# Antibody mutations at a helix and loop surface of a LytR C-terminal domain

This site on a LytR C-terminal domain-containing protein from Pseudonocardiaceae posed a mixed chemical problem. Helical phenylalanines lay among aspartates and loops with exposed backbone, so an antibody Fv had to cover nonpolar surface without stranding polar groups. All structures here were computed, and every gain, loss or neutral effect is an estimate rather than a measurement.

Target: MPLRVYNNSTITGLAARGAADFEAAGWTVTDTGGYNGRIPVSTVYYREGTAEKDAADFLADAFGLRAQPRFDGIEDSSPGVIVILTKDYQGA

Starting Fv: VH: EVQLVESGGGLVQPGGSLRLSCAASGFTSSVGIIHWVRQAPGKGLEWVASILPIIDRTSYADSVKGRFTISADTSKNTAYLQMNSLRAEDTAVYYCARRRSSGSSSGQYTLFYWGQGTLVTVSS VL: DIQMTQSPSSLSASVGDRVTITCRASQSIDSFLAWYQQKPGKAPKLLIYSASTLQSGVPSRFSGSRSGTDFTLTISSLQPEDFATYYCQQTLILPITFGQGTKVEIK

The two are predicted to dock like this:
């Protein structure tokens, strides 16, 4: 299950740090970058009705994140779990 | 049924050491974040330490850094708190606590589950 | 670090009273605040999370609200079992921080 990891904070390198953490746990991260929206807490997004939900739920539980279905502001239809990190991730 | 059980509390002299355990059962994952929170007699709640077991990432309150070490054994679904160089101000009931499983919008650090606590008394 | 300032430190009330307890965060925490009840000799019990969401099994007389960085726990009609100490907690970031607690006592 590929992950794409994005930074919704002013913390330099947060997406890269998250990607390294997820890769250390055995996940494959295929993209990192910034995110310009407003996500209140670090969230793992999945496509409803797909195998992404089970992967998202496990990742969220293991790393103390929120898991939710993708919302309309995520316009990327490509398969894979999308992780958007904010400042709450730093303290795990 | 979700359950957290602390053990290992007792009476210890200043400068001494003690190891607490937090055994978890009924959780769907053995790799979720685990917290230790303490409460001195007649006082409020104070966060002590947290561990993210899947990558062994730890965090500590300033009051315990360098003296306490949190660890986890995911194969036993158990977390530990090694307490060294104990002081009188470390006297407290020590709780372990966890959030509930994923899908919650409650924030990462909401403490849904608490053990009943184990008493540590540091006294000459 | 986010400081949580809780007031009052104690209050006396009668069964049937409306009780309010306030908690202020030193900076924005959005709605990431929890309220706990603790009875003597027992672990804390979660009452409310996300500022206003009632935990399963908690009576509807408990409610929470937010105005900016100010948060309120309300007990609409105090019952004998509600005499306890109450804590707020920000749930957004580490270090986890709690309010100092509010002891609710029988008048």
């Amino acid at each position: 299950m590929p992950l794409r990891v994005y930074n919704n904070s002013t913390i330099t390198g947060l997406a890269a740090r998250g990607a390294a953490d997820f890769e250390a746990a055995g996940w494959t991260v295929t993209d990192t970058g910034g995110y310009n929206g407003r996500i209140p807490v670090s969230t793992v997004y999945y496509r409803e009705g797909t195998a992404e939900k089970d992967a998202a739920d496990f990742l969220a539980d293991a790393f103390g994140l929120r898991a939710q279905p993708r919302f309309d502001g995520i316009e990327d239809s490509s398969p894979g779990v999308i992780v958007i990190l904010t400042k709450d991730y730093q303290g795990a | 049924e979700v359950q957290l059980v602390e053990s290992g509390g007792g009476l210890v002299q200043p400068g001494g050491s003690l190891r607490l355990s937090c055994a978890a059962s009924g959780f769907t994952s053995s790799v979720g974040i685990i917290h230790w929170v303490r409460q001195a007699p007649g006082k409020g709640l104070e966060w002590v330490a947290s561990i993210l077991p899947i990558i062994d990432r730890t965090s500590y309150a300033d009051s315990v850094k360098g003296r306490f070490t949190i660890s986890a054994d995911t194969s036993k679904n158990t977390a530990y708190l090694q307490m060294n160089s104990l002081r009188a101000e470390d006297t407290a009931v020590y709780y372990c606590a966890r959030r509930r499983s994923s899908g919650s919008s409650s924030g990462q650090y909401t403490l849904f589950y608490w053990g009943q606590g184990t008493l540590v008394t540091v006294s000459s | 670090d986010i400081q949580m300032t809780q007031s009052p430190s104690s209050l006396s009330a009668s069964v049937g009273d409306r009780v309010t307890i306030t908690c202020r965060a030193s900076q924005s925490i959005d709605s990431f605040l929890a309220w706990y009840q603790q009875k003597p000799g027992k672990a804390p019990k979660l009452l409310i999370y996300s500022a206003s969401t009632l935990q399963s099994g908690v009576p509807s007389r408990f409610s929470g609200s937010r105005s900016g960085t100010d948060f309120t726990l309300t007990i609409s009609s105090l019952q004998p079992e509600d005499f306890a100490t109450y804590y707020c907690q920000q749930t957004l970031i580490l270090p986890i921080t709690f309010g100092q607690g509010t002891k609710v006592e029988i008048k």

Numbering runs sequentially along each chain, not by an antibody convention.

At the start, heavy V31 touched target F58, and heavy L52, I54 and I55 gathered around target F63. Heavy CDR-H3 hydrogen-bonded to loop backbone, while light F32 covered target P40 and V41. Each mutant was built on, and compared with, the best design so far.

## Heavy R57->Y

Predicted affinity decreased sharply with heavy R57->Y. In CDR-H2, the arginine had formed a salt bridge with target D21 and leaned on A92, despite the like charge of target R17 nearby. Tyrosine could not supply that charge pairing, and the mutant could not be placed reliably.

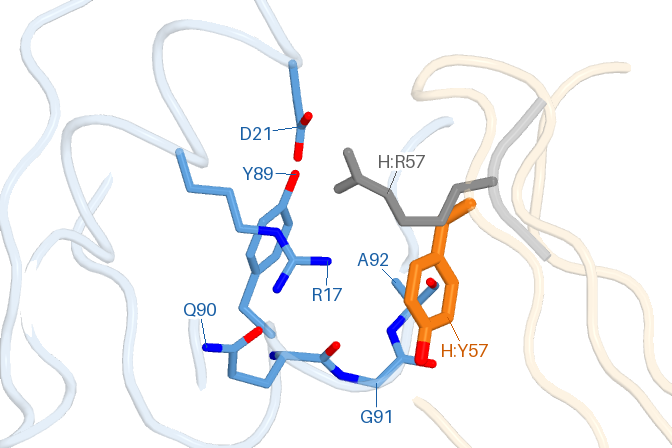
Heavy R57->Y overlaid on the earlier pose near target R17, D21 and A92, with the old side chain gray, the new one orange and target residues blue. In every panel, a dashed line is a polar contact in that particular model; the description keeps to bonds found in a majority of the models.

## Heavy Q108->K

Heavy Q108->K scored below the starting design. The CDR-H3 glutamine had hydrogen-bonded to target D88's backbone. Lysine formed a salt bridge with D88, bonded to G64's backbone and touched V41 and L65. The contacts did not explain the loss, though partly burying a charge may have been costly.

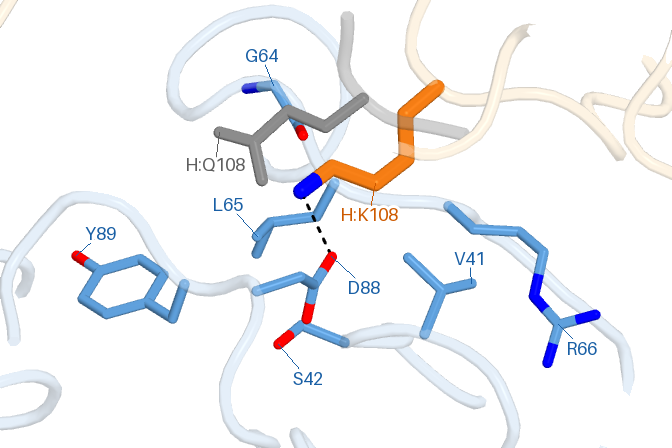
Heavy Q108->K among target V41, G64, L65 and D88.

## Heavy R57->K

The predicted effect of heavy R57->K was negative. Lysine kept the charge that had paired with target D21, yet no dependable pose emerged. Arginine's longer reach and flat, hydrogen-bonding guanidinium probably mattered too.

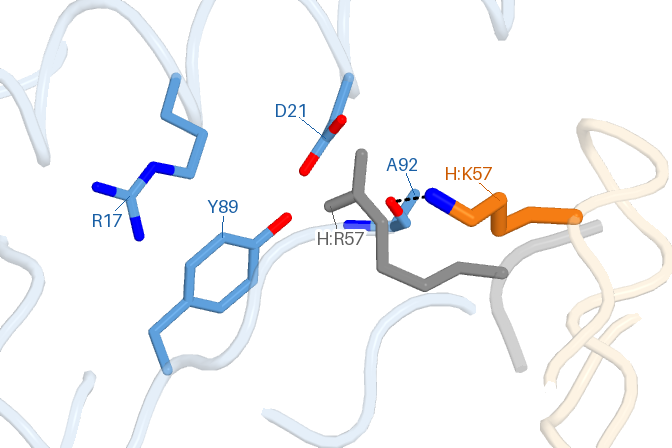
Heavy R57->K with target R17, D21 and A92.

## Heavy T28->L

Heavy T28->L left predicted affinity essentially unchanged and was not kept. This CDR-H1 threonine had only grazed target D61, and leucine found no lasting partner, as befits a peripheral position.

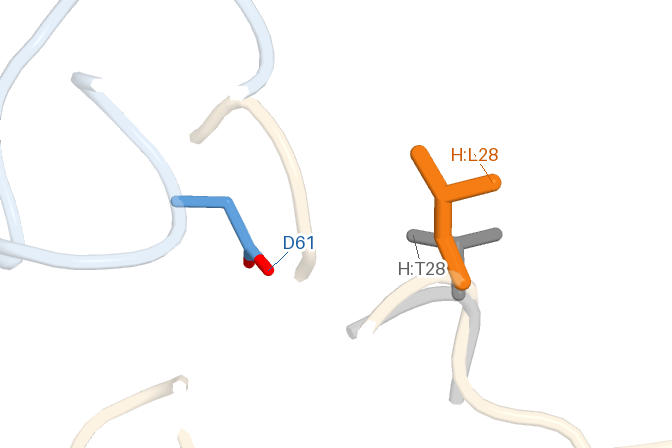
Heavy T28->L beside target D61.

## Light D30->I

The modelled interface deteriorated with light D30->I. Isoleucine rested against target P40, which the CDR-L1 aspartate had only brushed. The added nonpolar contact did not account for the decline; perhaps this edge position suited a polar residue.

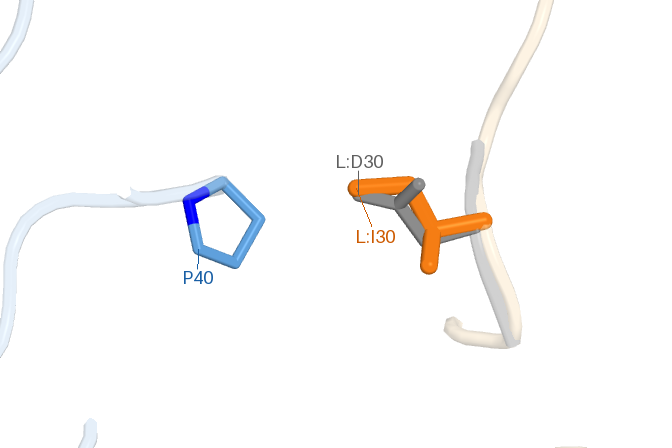
Light D30->I near target P40, with the old binder overlaid on the new pose.

## Heavy Q108->P

Heavy Q108->P increased predicted affinity and became the best design so far. Proline gave up the hydrogen bond to target D88 and settled against L65. Target D61 gained a backbone-to-backbone hydrogen bond with heavy I33, a salt bridge with heavy R98 and contact with heavy R99.

The lysine mutant had also gained those I33 and R98 interactions, so they were not sufficient. Proline may have helped by stiffening CDR-H3 and presenting a compact, uncharged surface.

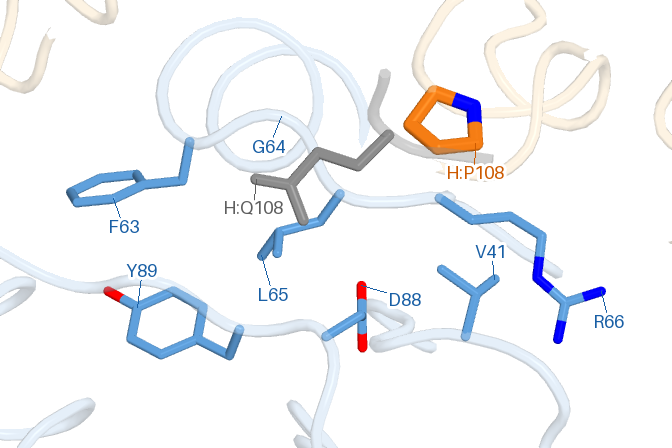
Heavy Q108->P among target V41, G64, L65 and D88.

## Heavy R57->G

Heavy R57->G was predicted to destabilize the complex severely. In the proline-containing design, the arginine lay along target Q90, G91 and A92, hydrogen-bonding to the backbone of Q90 and G91. Glycine had no side chain to do this, and the pose became uncertain.

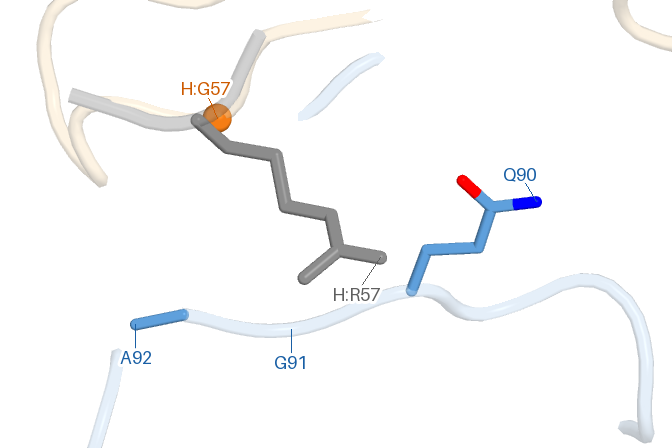
Heavy R57->G overlaid on the earlier pose near target Q90, G91 and A92.

## Heavy S102->H and Y109->F

Together, heavy S102->H and Y109->F scored above the best design so far, and both were carried forward. Before and after, heavy 102 just skimmed target D57 and heavy 109 skimmed G64. These faint CDR-H3 contacts did not explain the gain, and neither mutation could be credited alone.

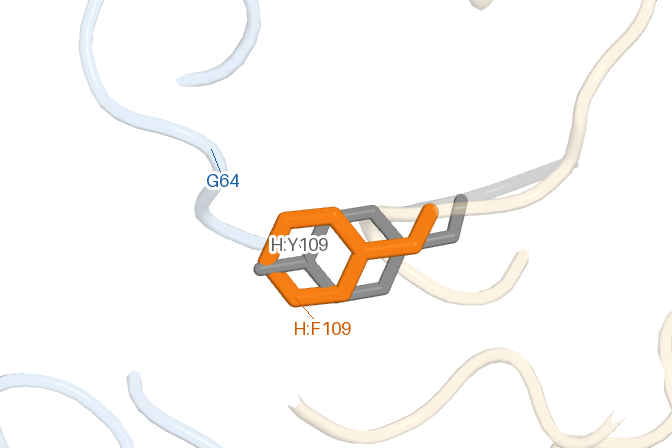
Heavy Y109->F beside target G64.

## Heavy I33->H

A large decrease in predicted affinity followed heavy I33->H. The CDR-H1 backbone bond to target D61 disappeared, leaving histidine in marginal contact with D61 and G64. The salt bridges from heavy R57 to target D21 and heavy R98 to D61 also went, although heavy R99 gained one with D61. Isoleucine's branched side chain probably held the main chain in position.

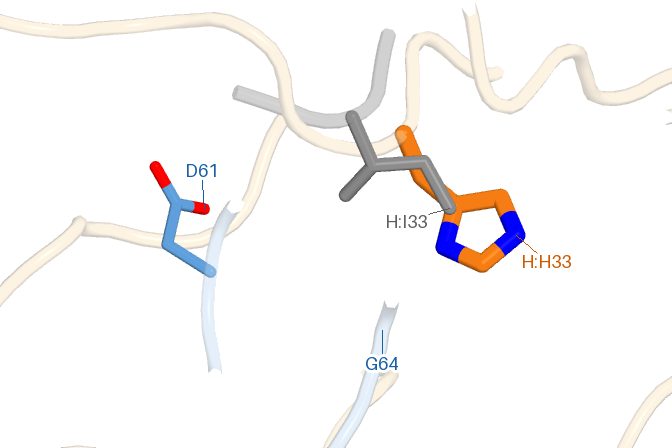
Heavy I33->H near target D61 and G64.

## Heavy G32->F

With heavy G32->F, the predicted effect was negative. Glycine had scarcely met target D61 and A62, whereas phenylalanine pressed against both and F58. Heavy R99 replaced R98 as D61's salt-bridge partner, and heavy S101 lost its contact there. The ring may have crowded this region or strained a turn suited to glycine.

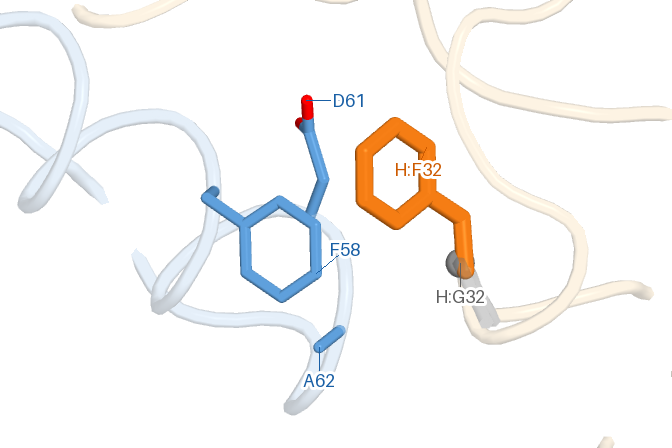
Heavy G32->F against target F58, D61 and A62.

## Heavy S105->Q and P108->Y

The modelled interface deteriorated markedly when heavy S105->Q and P108->Y were combined. Heavy 105 moved from the fringe of target R66–Q68 onto V41. Proline had covered target V41, G64 and L65; tyrosine instead met F63, G64 and Q90, hydrogen-bonding to Q90.

The pose shifted, breaking heavy I33's bond to target D61 and pulling heavy S29 and V31 off F58. The added bulk may have displaced the antibody, but the mutations' effects could not be separated.

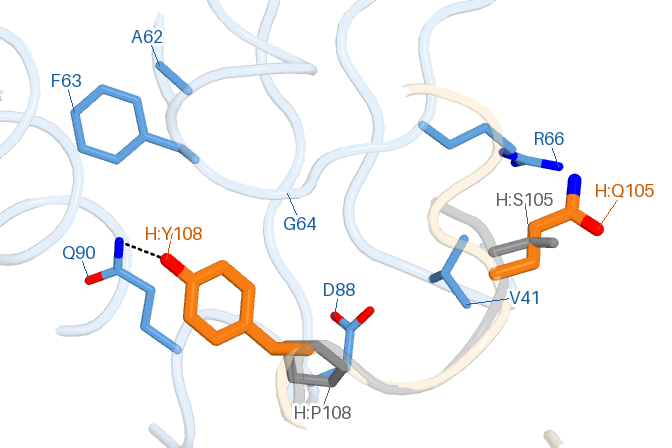
Heavy S105->Q and P108->Y near target V41, F63, G64 and Q90, with the old binder overlaid on the new pose.

## Light F32->W

Light F32->W scored far below the best design so far. Phenylalanine had spanned target P40, V41 and R66. Tryptophan kept R66 and reached Q68 but left P40 and V41, and heavy P108 lost V41 too. The larger ring apparently could not fit that nonpolar patch.

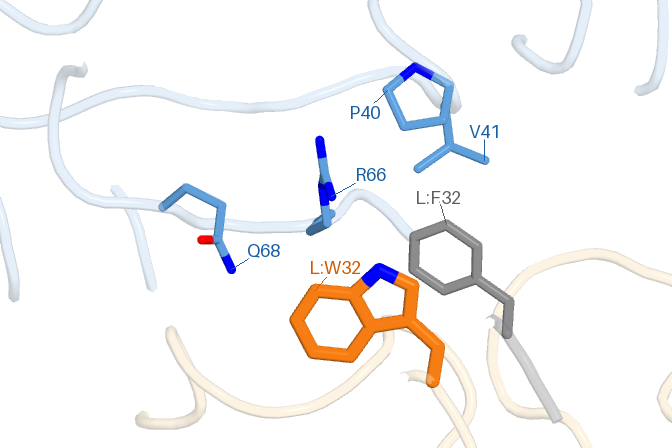
Light F32->W among target P40, V41, R66 and Q68.

## Heavy S101->V

Heavy S101->V was about neutral for predicted affinity, so serine stayed. Both residues lay against target D61, suggesting that the hydroxyl was dispensable. Light I93 lost contact with target D88 at no evident cost.

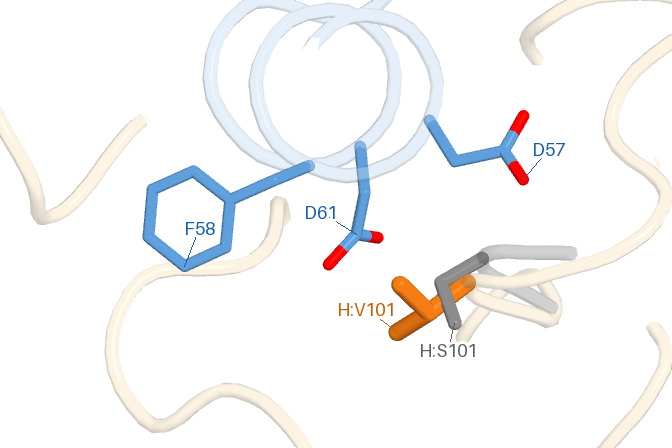
Heavy S101->V near target D57, F58 and D61.

## Light L92->Y

Light L92->Y scored roughly level with the best design so far and was not adopted. Like the CDR-L3 leucine, tyrosine contacted target V41. It added a hydrogen bond to P40's backbone, and light L94 gained target Q90, without any net benefit.

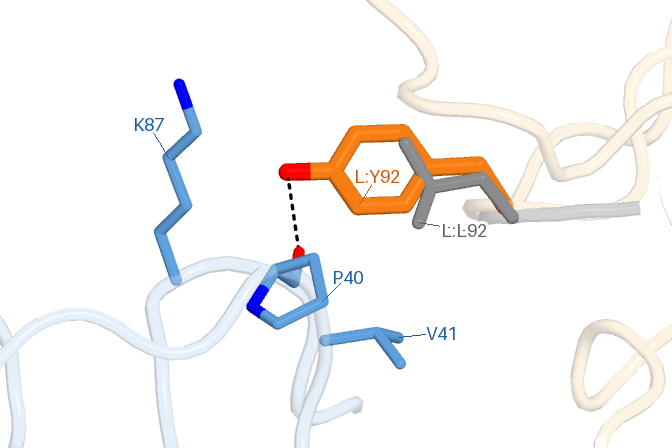
Light L92->Y near target P40, V41 and K87.

## Light L92->S

Light L92->S was predicted to stabilize the complex and was carried forward. Serine only grazed target V41 and D88, giving up leucine's packing on V41. Heavy P108 also left V41, while heavy F109 closed onto target G64. A small residue may have let CDR-H3 settle, though the contacts left the cause uncertain.

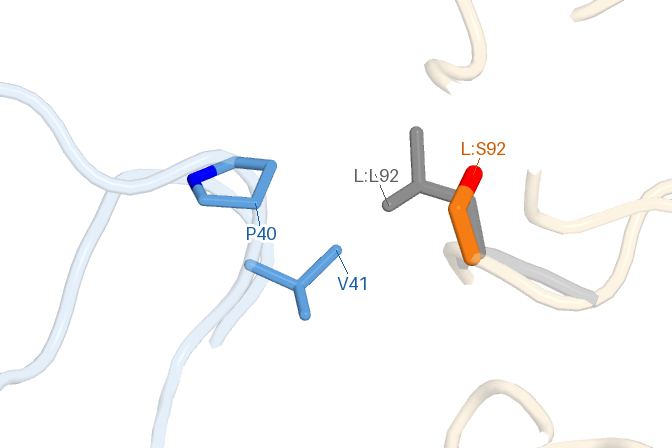
Light L92->S beside target P40 and V41.

## Heavy R57->W and S101->N

Predicted affinity fell steeply for heavy R57->W with S101->N. The arginine had bridged to target D21 and bonded to G91's backbone, while the serine touched D61. No trustworthy pose remained. Arginine's loss was the likelier cause, given its other substitutions, but asparagine was never tested alone.

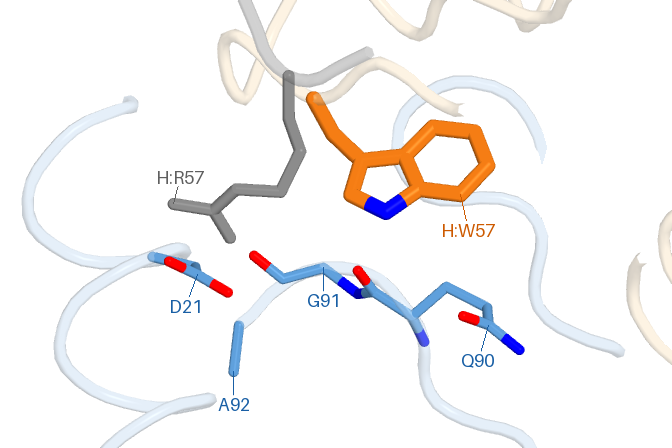
Heavy R57->W overlaid on the earlier pose near target D21, G91 and A92.

## Heavy H102->G

Heavy H102->G decreased predicted affinity. Both residues made only glancing contact with target D57, but the mutant lost heavy R98's salt bridge to target D61, heavy S29's contact with F58 and heavy R99's packing against A60. Glycine may have loosened CDR-H3, with indirect effects nearby.

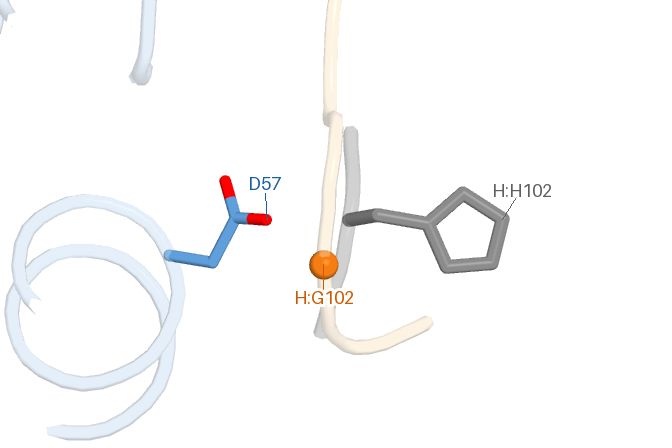
Heavy H102->G beside target D57.

## The final design and what the target wants

The best design overall carried heavy S102->H, Q108->P and Y109->F with light L92->S. It scored far above the start, with a confidently modelled interface.

Final Fv: VH: EVQLVESGGGLVQPGGSLRLSCAASGFTSSVGIIHWVRQAPGKGLEWVASILPIIDRTSYADSVKGRFTISADTSKNTAYLQMNSLRAEDTAVYYCARRRSHGSSSGPFTLFYWGQGTLVTVSS VL: DIQMTQSPSSLSASVGDRVTITCRASQSIDSFLAWYQQKPGKAPKLLIYSASTLQSGVPSRFSGSRSGTDFTLTISSLQPEDFATYYCQQTSILPITFGQGTKVEIK

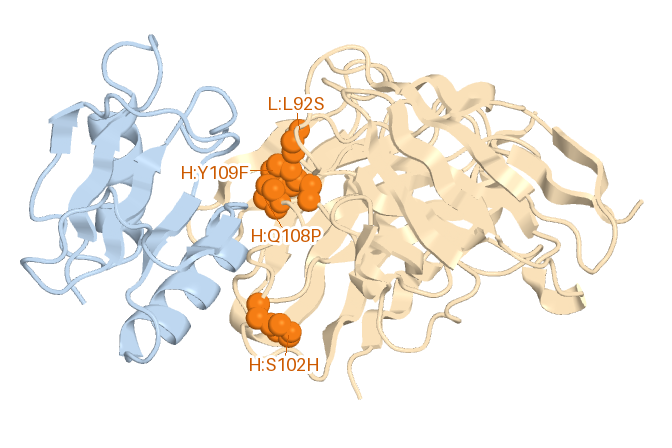
The whole final complex, with the target pale blue, the binder pale orange and side chains that differ from the start as orange spheres.

The predictions favored arginine at heavy 57, pairing with target D21 and bonding to G91's backbone. They also favored isoleucine at heavy 33, whose backbone met target D61 alongside salt bridges from heavy R98 and R99. Heavy V31, L52, I54 and I55 supplied aliphatic cover for target F58 and F63, though none was varied.

Elsewhere, the models preferred compact proline at heavy 108 against target G64 and L65, and phenylalanine at light 32 over target P40 and V41. Glycine suited heavy 32, aspartate light 30 and serine light 92. Histidine at heavy 102 and phenylalanine at heavy 109 were favored as a pair, while heavy 28 and 101 each tolerated an aliphatic replacement.

The predictions argued against replacing heavy R57 or I33, adding bulk at position 32 of either chain, and placing lysine at heavy 108 or glycine at heavy 102. Extra contacts alone were a poor guide to predicted affinity.